Designing a minibinder against an MpsC domain from Orenia

The binder covers a mostly helical surface of its target, where acidic side chains lie beside tyrosines and other hydrophobic residues. That target is the Na+-translocating membrane potential-generating system MpsC domain-containing protein from Orenia. All structures and binding effects here are model predictions, not experimental findings.

The target sequence is: MKHEKMKIIKILDEILSLSFNNKADEIDIKIKVNQEQTIIKFKDNSLNLNKDRVEEIEEMLNIEKQPEVEEYYWELIGQNDYCDELSVVGLMIDKAIITYNPQEGLEVTLYRNNQE

The starting binder, 94 residues long, is: SAKDALVELVSRHPVLEAIDLAERTVDRVFRAAGEEFAEPHRPLRDQQFRLARRRAQRDREEARDSLARAIRLRLGGLTPEQEARAREIVREAQ

Folding the sequences together gives this model.
């Protein structure tokens, strides 16, 4: 996979857009890179989500990944017709864990395996 | 463009019919580009139209917005040759 750093930046861009659309005003991002994977832990104070919406987020982020499909949408993102859709993030990651607490907010942990 | 034409076409139908029409038409466009091209995209296609149907149970306007985004995402990366064929397929779906 090419453009690894730019893909990470795009993932962050899309997740931030989710938080802003959910009217979050406090966002915490931690990124850990090791030899096997990149881990992005994202927390915000979104308090207006319901169970149905959280399940949709989880489904969109955990789509079955194919390299050809990732490259198709990655090249589209670099073009004029940018698509603002969370499923694009799902195509760029290997796993997502989503936790929602109505009193504290949304936490999303994203795992992207090293591309060897 | 094929994506704009399909969004306009489905806007003329009730939301559940619009989703069905969009799904069939997008499927035809991808299959016309070849099975090796189409097959890897099946999980995303299935997810997007499943989500649109789920949202339709909740809110028709939300479902229409979701459907339009799904169409634009799915048909946004076509080559010029695929785009020309897609326009023909969308016209036939009327």
């Amino acid at each position: 996979m090419k453009h690894e750093k730019m893909k990470i930046i795009k993932i962050l861009d899309e997740i931030l857009s989710l938080s802003f659309n959910n009217k979050a005003d406090e966002i915490d991002i931690k990124i850990k890179v090791n030899q096997e994977q990149t881990i992005i832990k994202f927390k915000d104070n979104s308090l207006n989500l319901n169970k149905d919406r959280v399940e949709e987020i989880e489904e969109m982020l955990n789509i079955e990944k194919q390299p050809e499909v990732e490259e198709y949408y990655w090249e589209l993102i670099g073009q004029n017709d940018y698509c603002d859709e969370l499923s694009v993030v799902g195509l760029m990651i290997d796993k997502a864990i989503i936790t929602y607490n109505p009193q504290e907010g949304l936490e999303v942990t994203l795992y992207r395996n090293n591309q060897e | 463009s094929a994506k704009d034409a399909l969004v306009e076409l489905v806007s003329r139908h009730p939301v559940l019919e619009a989703i069905d029409l969009a799904e069939r038409t997008v499927d035809r466009v991808f299959r016309a580009a070849g099975e090796e091209f189409a097959e890897p995209h099946r999980p995303l296609r299935d997810q997007q139209f499943r989500l649109a149907r789920r949202r339709a149970q909740r809110d028709r306007e939300e479902a229409r917005d979701s459907l339009a985004r799904a169409i634009r995402l799915r048909l946004g990366g076509l080559t010029p040759e695929q785009e020309a064929r897609a326009r023909e397929i969308v016209r036939e779906a009327q």

Each design makes one change to the reference, the best binder so far, which is initially the starting sequence.

What does R55M do to binding? It is predicted to impair it. In the binder's third helix, R55 forms a salt bridge with target E56, though it also sits near the like-charged target R53. Methionine only grazes E56, suggesting that the bridge is worth more than relief from that repulsion.

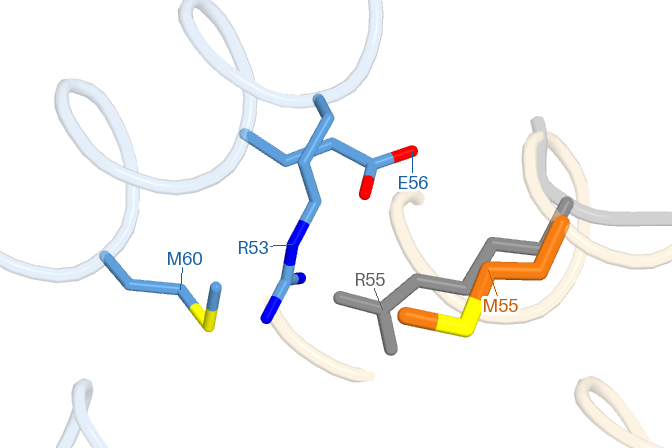
R55M beside target R53, E56 and M60, with the old side chain gray, the new one orange and target residues blue. Here and below, any dashes link polar atoms that lie close in one sampled model; the discussion ignores those that don't recur across predictions.

Is E36D a help, a hindrance or neither? A help, the model says. Neither side chain makes steady target contact from this spot in the third helix. Elsewhere, binder Q48 gains a hydrogen bond to target S87, while binder D4 approaches the like-charged target D81. Any benefit seems indirect. E36D joins the reference.

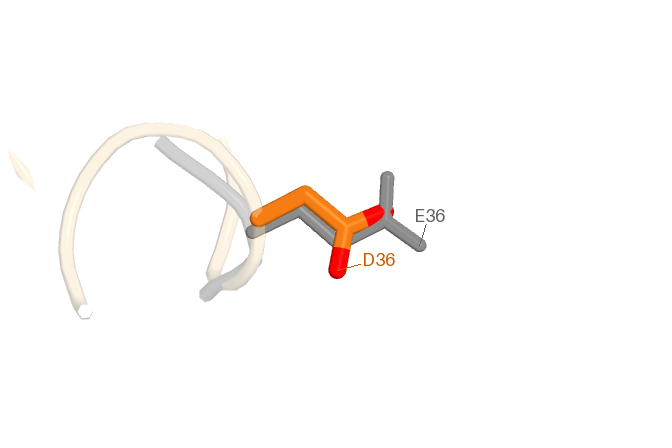
E36D, with no target residue close enough to draw.

Does L51N make binding tighter, looser or the same? Much looser, by prediction. Binder L51, in the third helix, rests against target E56 and M60. Asparagine keeps only E56, and binder Q48 loses its bond to target S87. A small polar side chain is probably a poor partner for the greasy methionine.

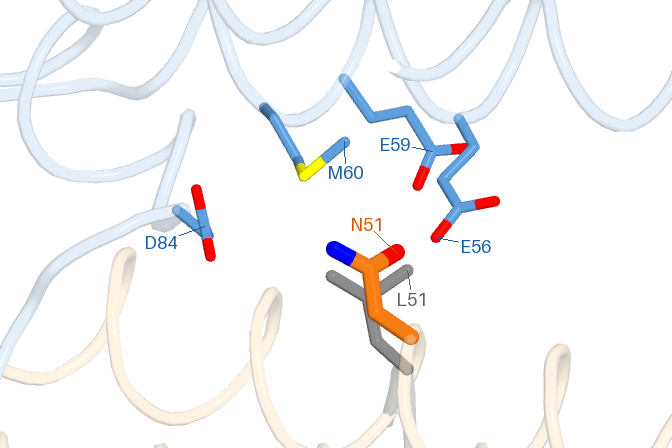
L51N with target E56, E59, M60 and D84.

Is R69F an improvement over the reference? No, it is a predicted step backward. From the binder's fourth helix, R69 leans on target C83. Phenylalanine touches both C83 and E85, but binder L73 loses target V88. Despite new contacts elsewhere, the bulky ring may fit awkwardly beside this acidic loop.

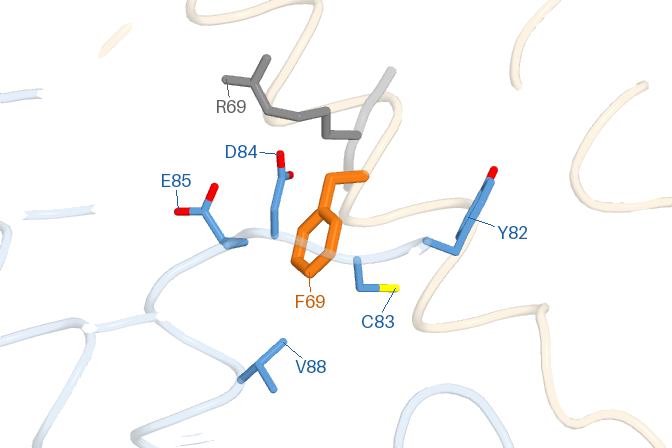
R69F with target Y82, C83, D84, E85 and V88.

If we introduce A68G, should the binder improve? No, expect a decline. Neither residue steadily touches the target, but glycine tends to destabilize helices. A looser fourth helix could explain why binder L73 slips off target V88.

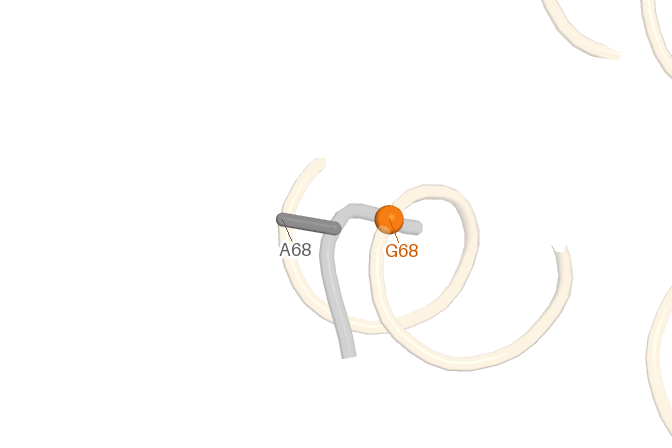
A68G, with no target residue within drawing range.

Can R55G be regarded as beneficial? No, it is predicted to be highly detrimental, and the model cannot place the binder reliably. Like methionine, glycine cannot form the salt bridge to target E56. It may also weaken the binder's third helix.

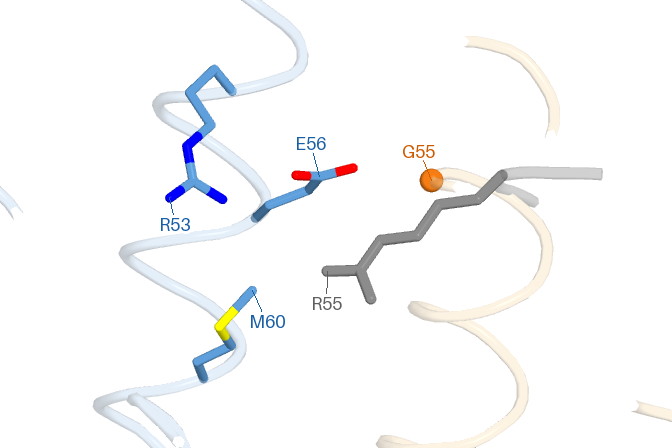
R55G with target R53, E56 and M60.

How does Q47L affect binding? The model expects it to weaken. From the third helix, binder Q47 hydrogen-bonds to target S87 and the backbone of target E59, while lying against target M60 and I63. Leucine keeps the packing but cannot make those bonds, which likely accounts for the decline.

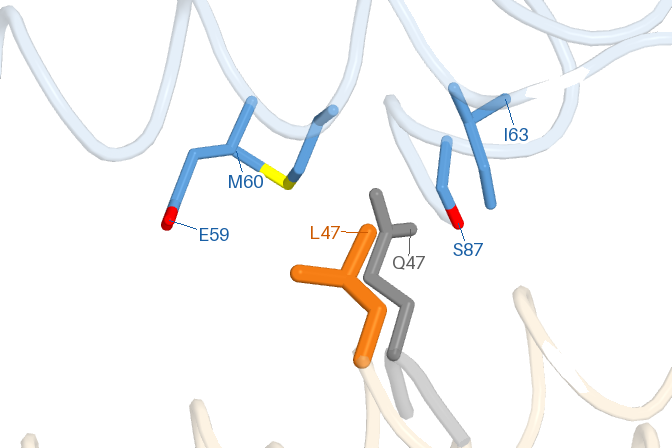
Q47L with target E59, M60, I63 and S87.

What is the verdict on R74L? It is predicted to help. In the fourth helix, binder R74 hydrogen-bonds to target Y73 and makes a backbone hydrogen bond with target Y72. Leucine keeps only the latter. The contacts do not explain the gain, though a hydrophobic side chain may suit these aromatic neighbors. R74L is carried forward alongside E36D.

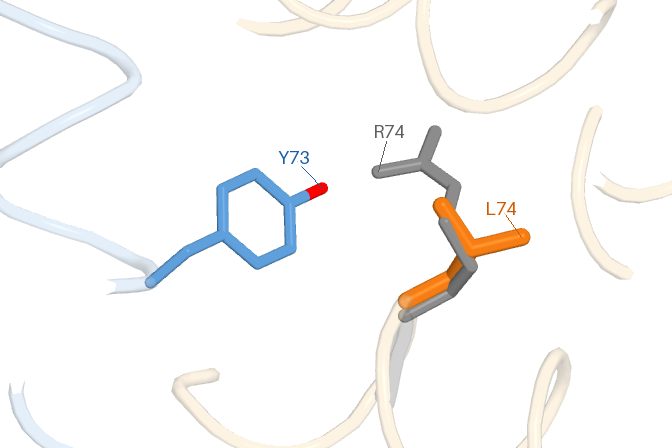
R74L beside target Y73.

With L44I, is binding tighter, looser or unchanged? Tighter, in the model. Binder L44, in the third helix, nestles against target I63, Y73 and L91. Isoleucine keeps them all and adds target S87, while binder P40 reaches target E68. Branching nearer the backbone seems to fit this hydrophobic patch better. The reference becomes E36D+L44I+R74L.

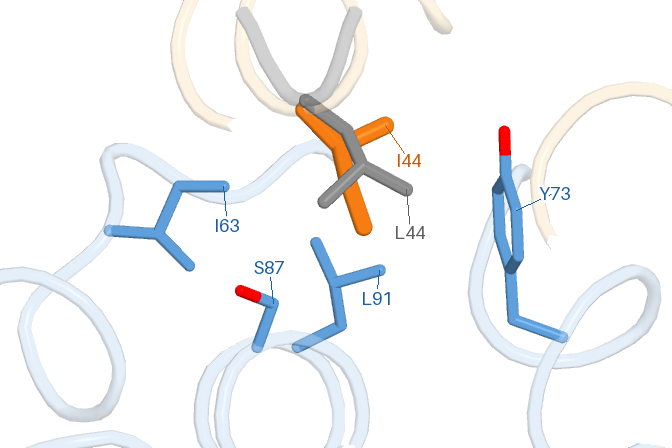
L44I with target I63, Y73, S87 and L91.

Does H41R improve on the reference? No, it is predicted to be a large step backward. Binder H41, also in the third helix, sits against target Y72 and Y73 and hydrogen-bonds to Y73. Arginine engages only Y72, and the interface shifts: binder F37 loses target Y72, and binder I44 loses target S87. The compact ring apparently seats against the tyrosines better than a long charged chain.

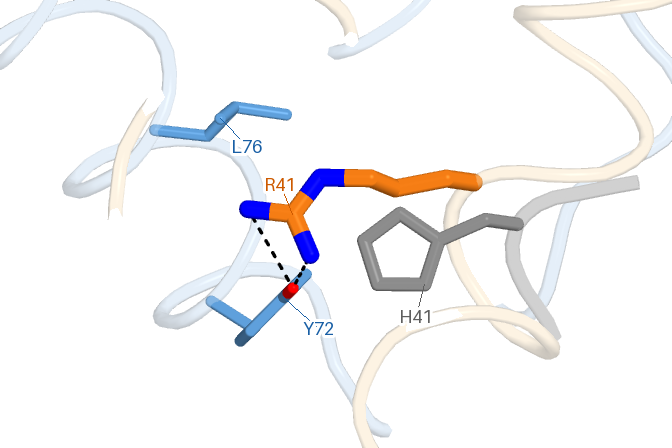
H41R with target Y72 and L76, the old binder laid onto the new pose.

Should we expect a gain from L75Y? No, expect no meaningful change. At the end of the binder's fourth helix, leucine and tyrosine alike only brush target Y72. Binder I44 loses target S87 at no evident cost, so that contact alone may not explain the earlier gain from L44I.

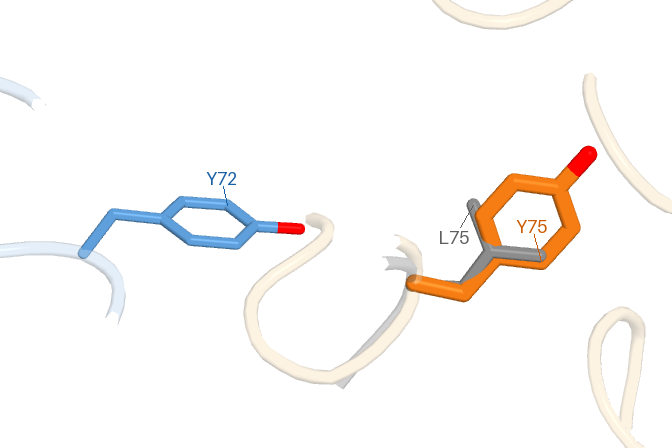
L75Y beside target Y72.

Is L78Q good for engaging the target? No, the prediction is far worse, with no trustworthy placement of the binder. L78, in the loop after the binder's fourth helix, hardly reaches target Y72, so direct contact does not explain this. Perhaps the leucine anchors the loop to the binder's own core in a way polar glutamine cannot.

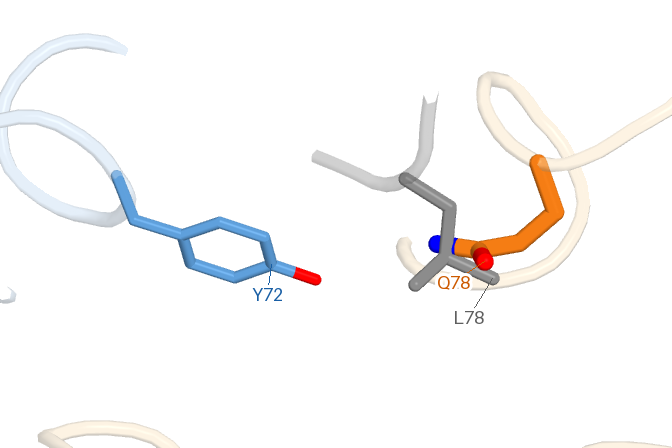
L78Q beside target Y72, the variant laid onto the earlier design's pose.

What does R69V do to binding? It leaves predicted binding about the same. In the current reference, binder R69 lies against target Y82, and valine does too. The charge thus seems dispensable, and the earlier trouble with phenylalanine may reflect its bulk. The reference keeps arginine.

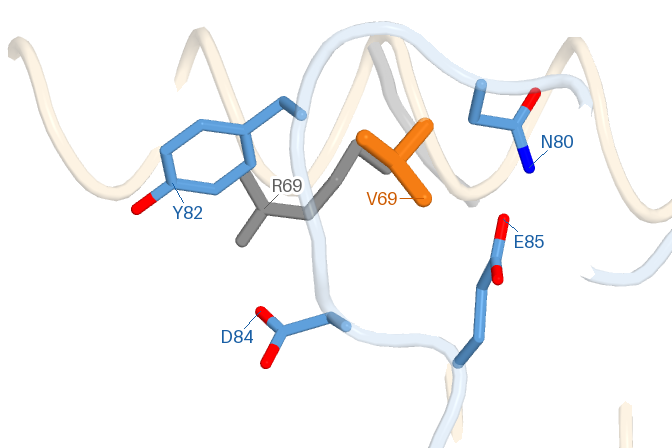
R69V with target N80, Y82, D84 and E85.

Does L51N help or hinder on the current reference? It is again a predicted hindrance, though a smaller one. Asparagine now keeps leucine's contact with target M60, but binder Q47 loses its hydrogen bonds to target E59 and S87. Merely touching M60 appears insufficient without a hydrophobic side chain.

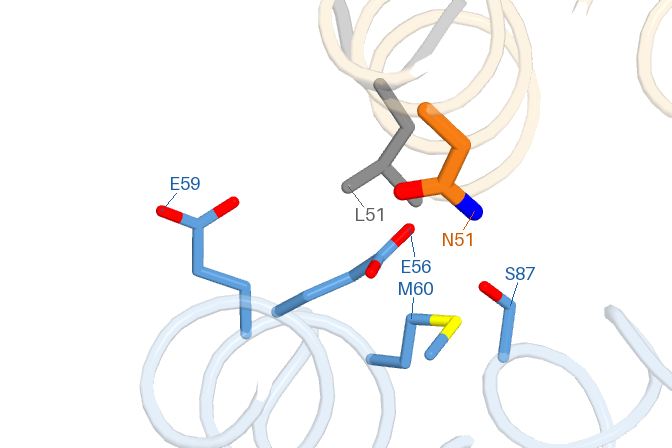
L51N with target E56, E59, M60 and S87.

Is binding tighter or looser with R91A? About the same, the model says. In the binder's fifth helix, neither arginine nor alanine has lasting contact with the target, so the interface has little to lose.

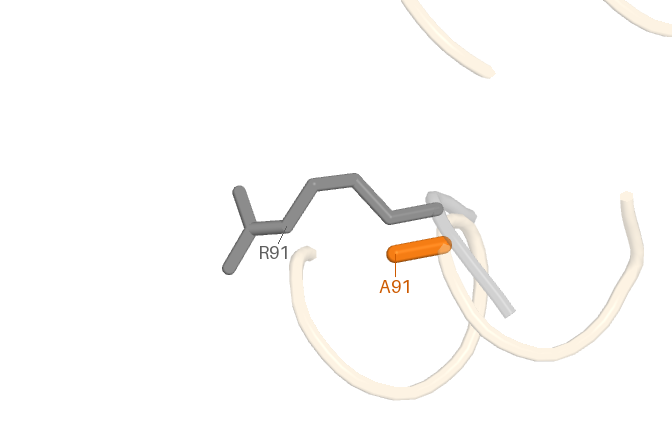
R91A, with no target residue near enough to show.

Is G76A an improvement? No, it is a predicted setback. Binder G76, just past the fourth helix, skims target Y72 and L76. Alanine presses on L76, but glycine can adopt backbone angles that alanine disfavors, and this loop may need them.

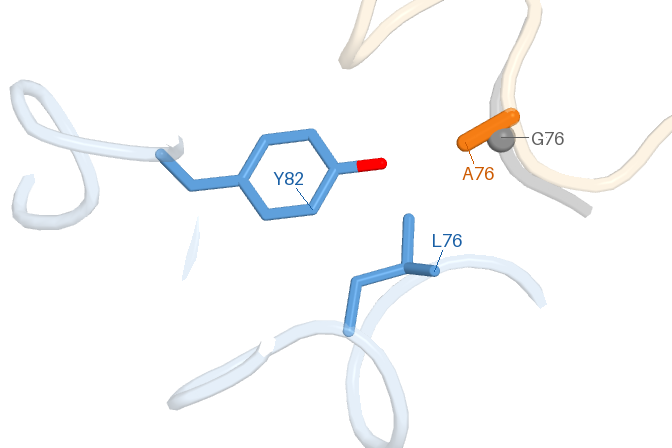
G76A with target L76 and Y82.

Would L51H improve the binder? No, expect a decline. Histidine keeps the contact with target M60 and adds a hydrogen bond to target E56, but binder R58 loses its salt bridge to E56. As with asparagine, polarity here seems to disturb neighboring interactions.

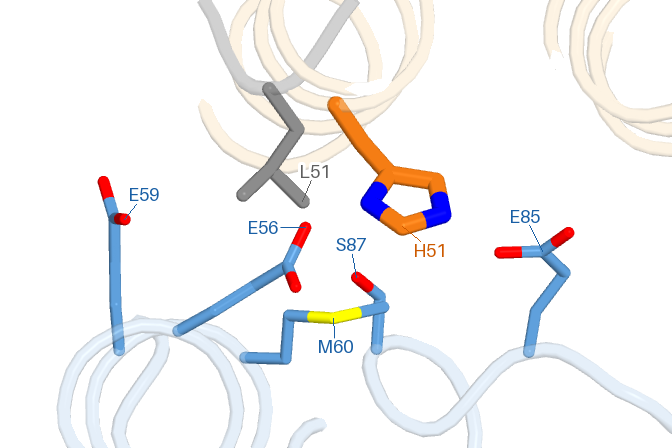
L51H with target E56, E59, M60, E85 and S87.

The best design overall is E36D+L44I+R74L, predicted to bind far better than the start, with a confidently modelled interface.

Its sequence is: SAKDALVELVSRHPVLEAIDLAERTVDRVFRAAGEDFAEPHRPIRDQQFRLARRRAQRDREEARDSLARAIRLLLGGLTPEQEARAREIVREAQ

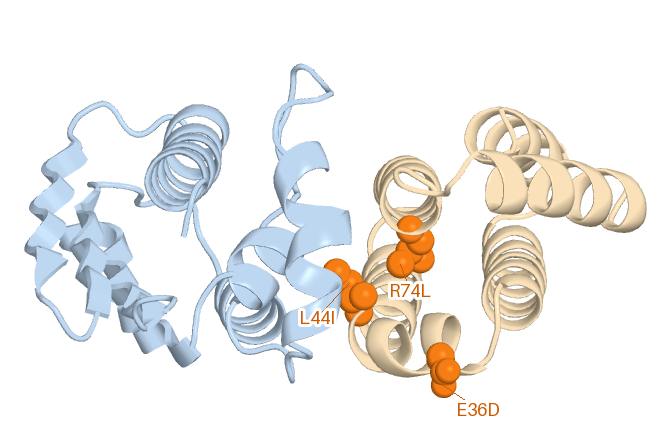
The final complex, with the target pale blue, the binder pale orange and side chains that differ from the start as orange spheres.

What does this target want from a binder? The predictions favor a helix that pairs hydrophobic packing with positive charge. On the binder, that means isoleucine at 44 against target I63, Y73 and L91, leucine at 51 against target M60, and histidine at 41 against target Y72 and Y73. Binder Q47 supplies hydrogen bonds to target E59 and S87, and binder R55 bridges to target E56. Binder R50, R54 and R58 also meet the target's acidic patch, though they were never varied. From the next helix, binder L73 and L74 lie against target Y73.

Away from the main contacts, the predictions favor aspartate at binder position 36 and keeping binder G76 and L78, while tolerating L75Y, R69V and R91A. They argue against polar side chains at binder positions 51 and 78, arginine at 41, leucine at 47, phenylalanine at 69, losing the charge at 55, and glycine at the helical positions 55 and 68.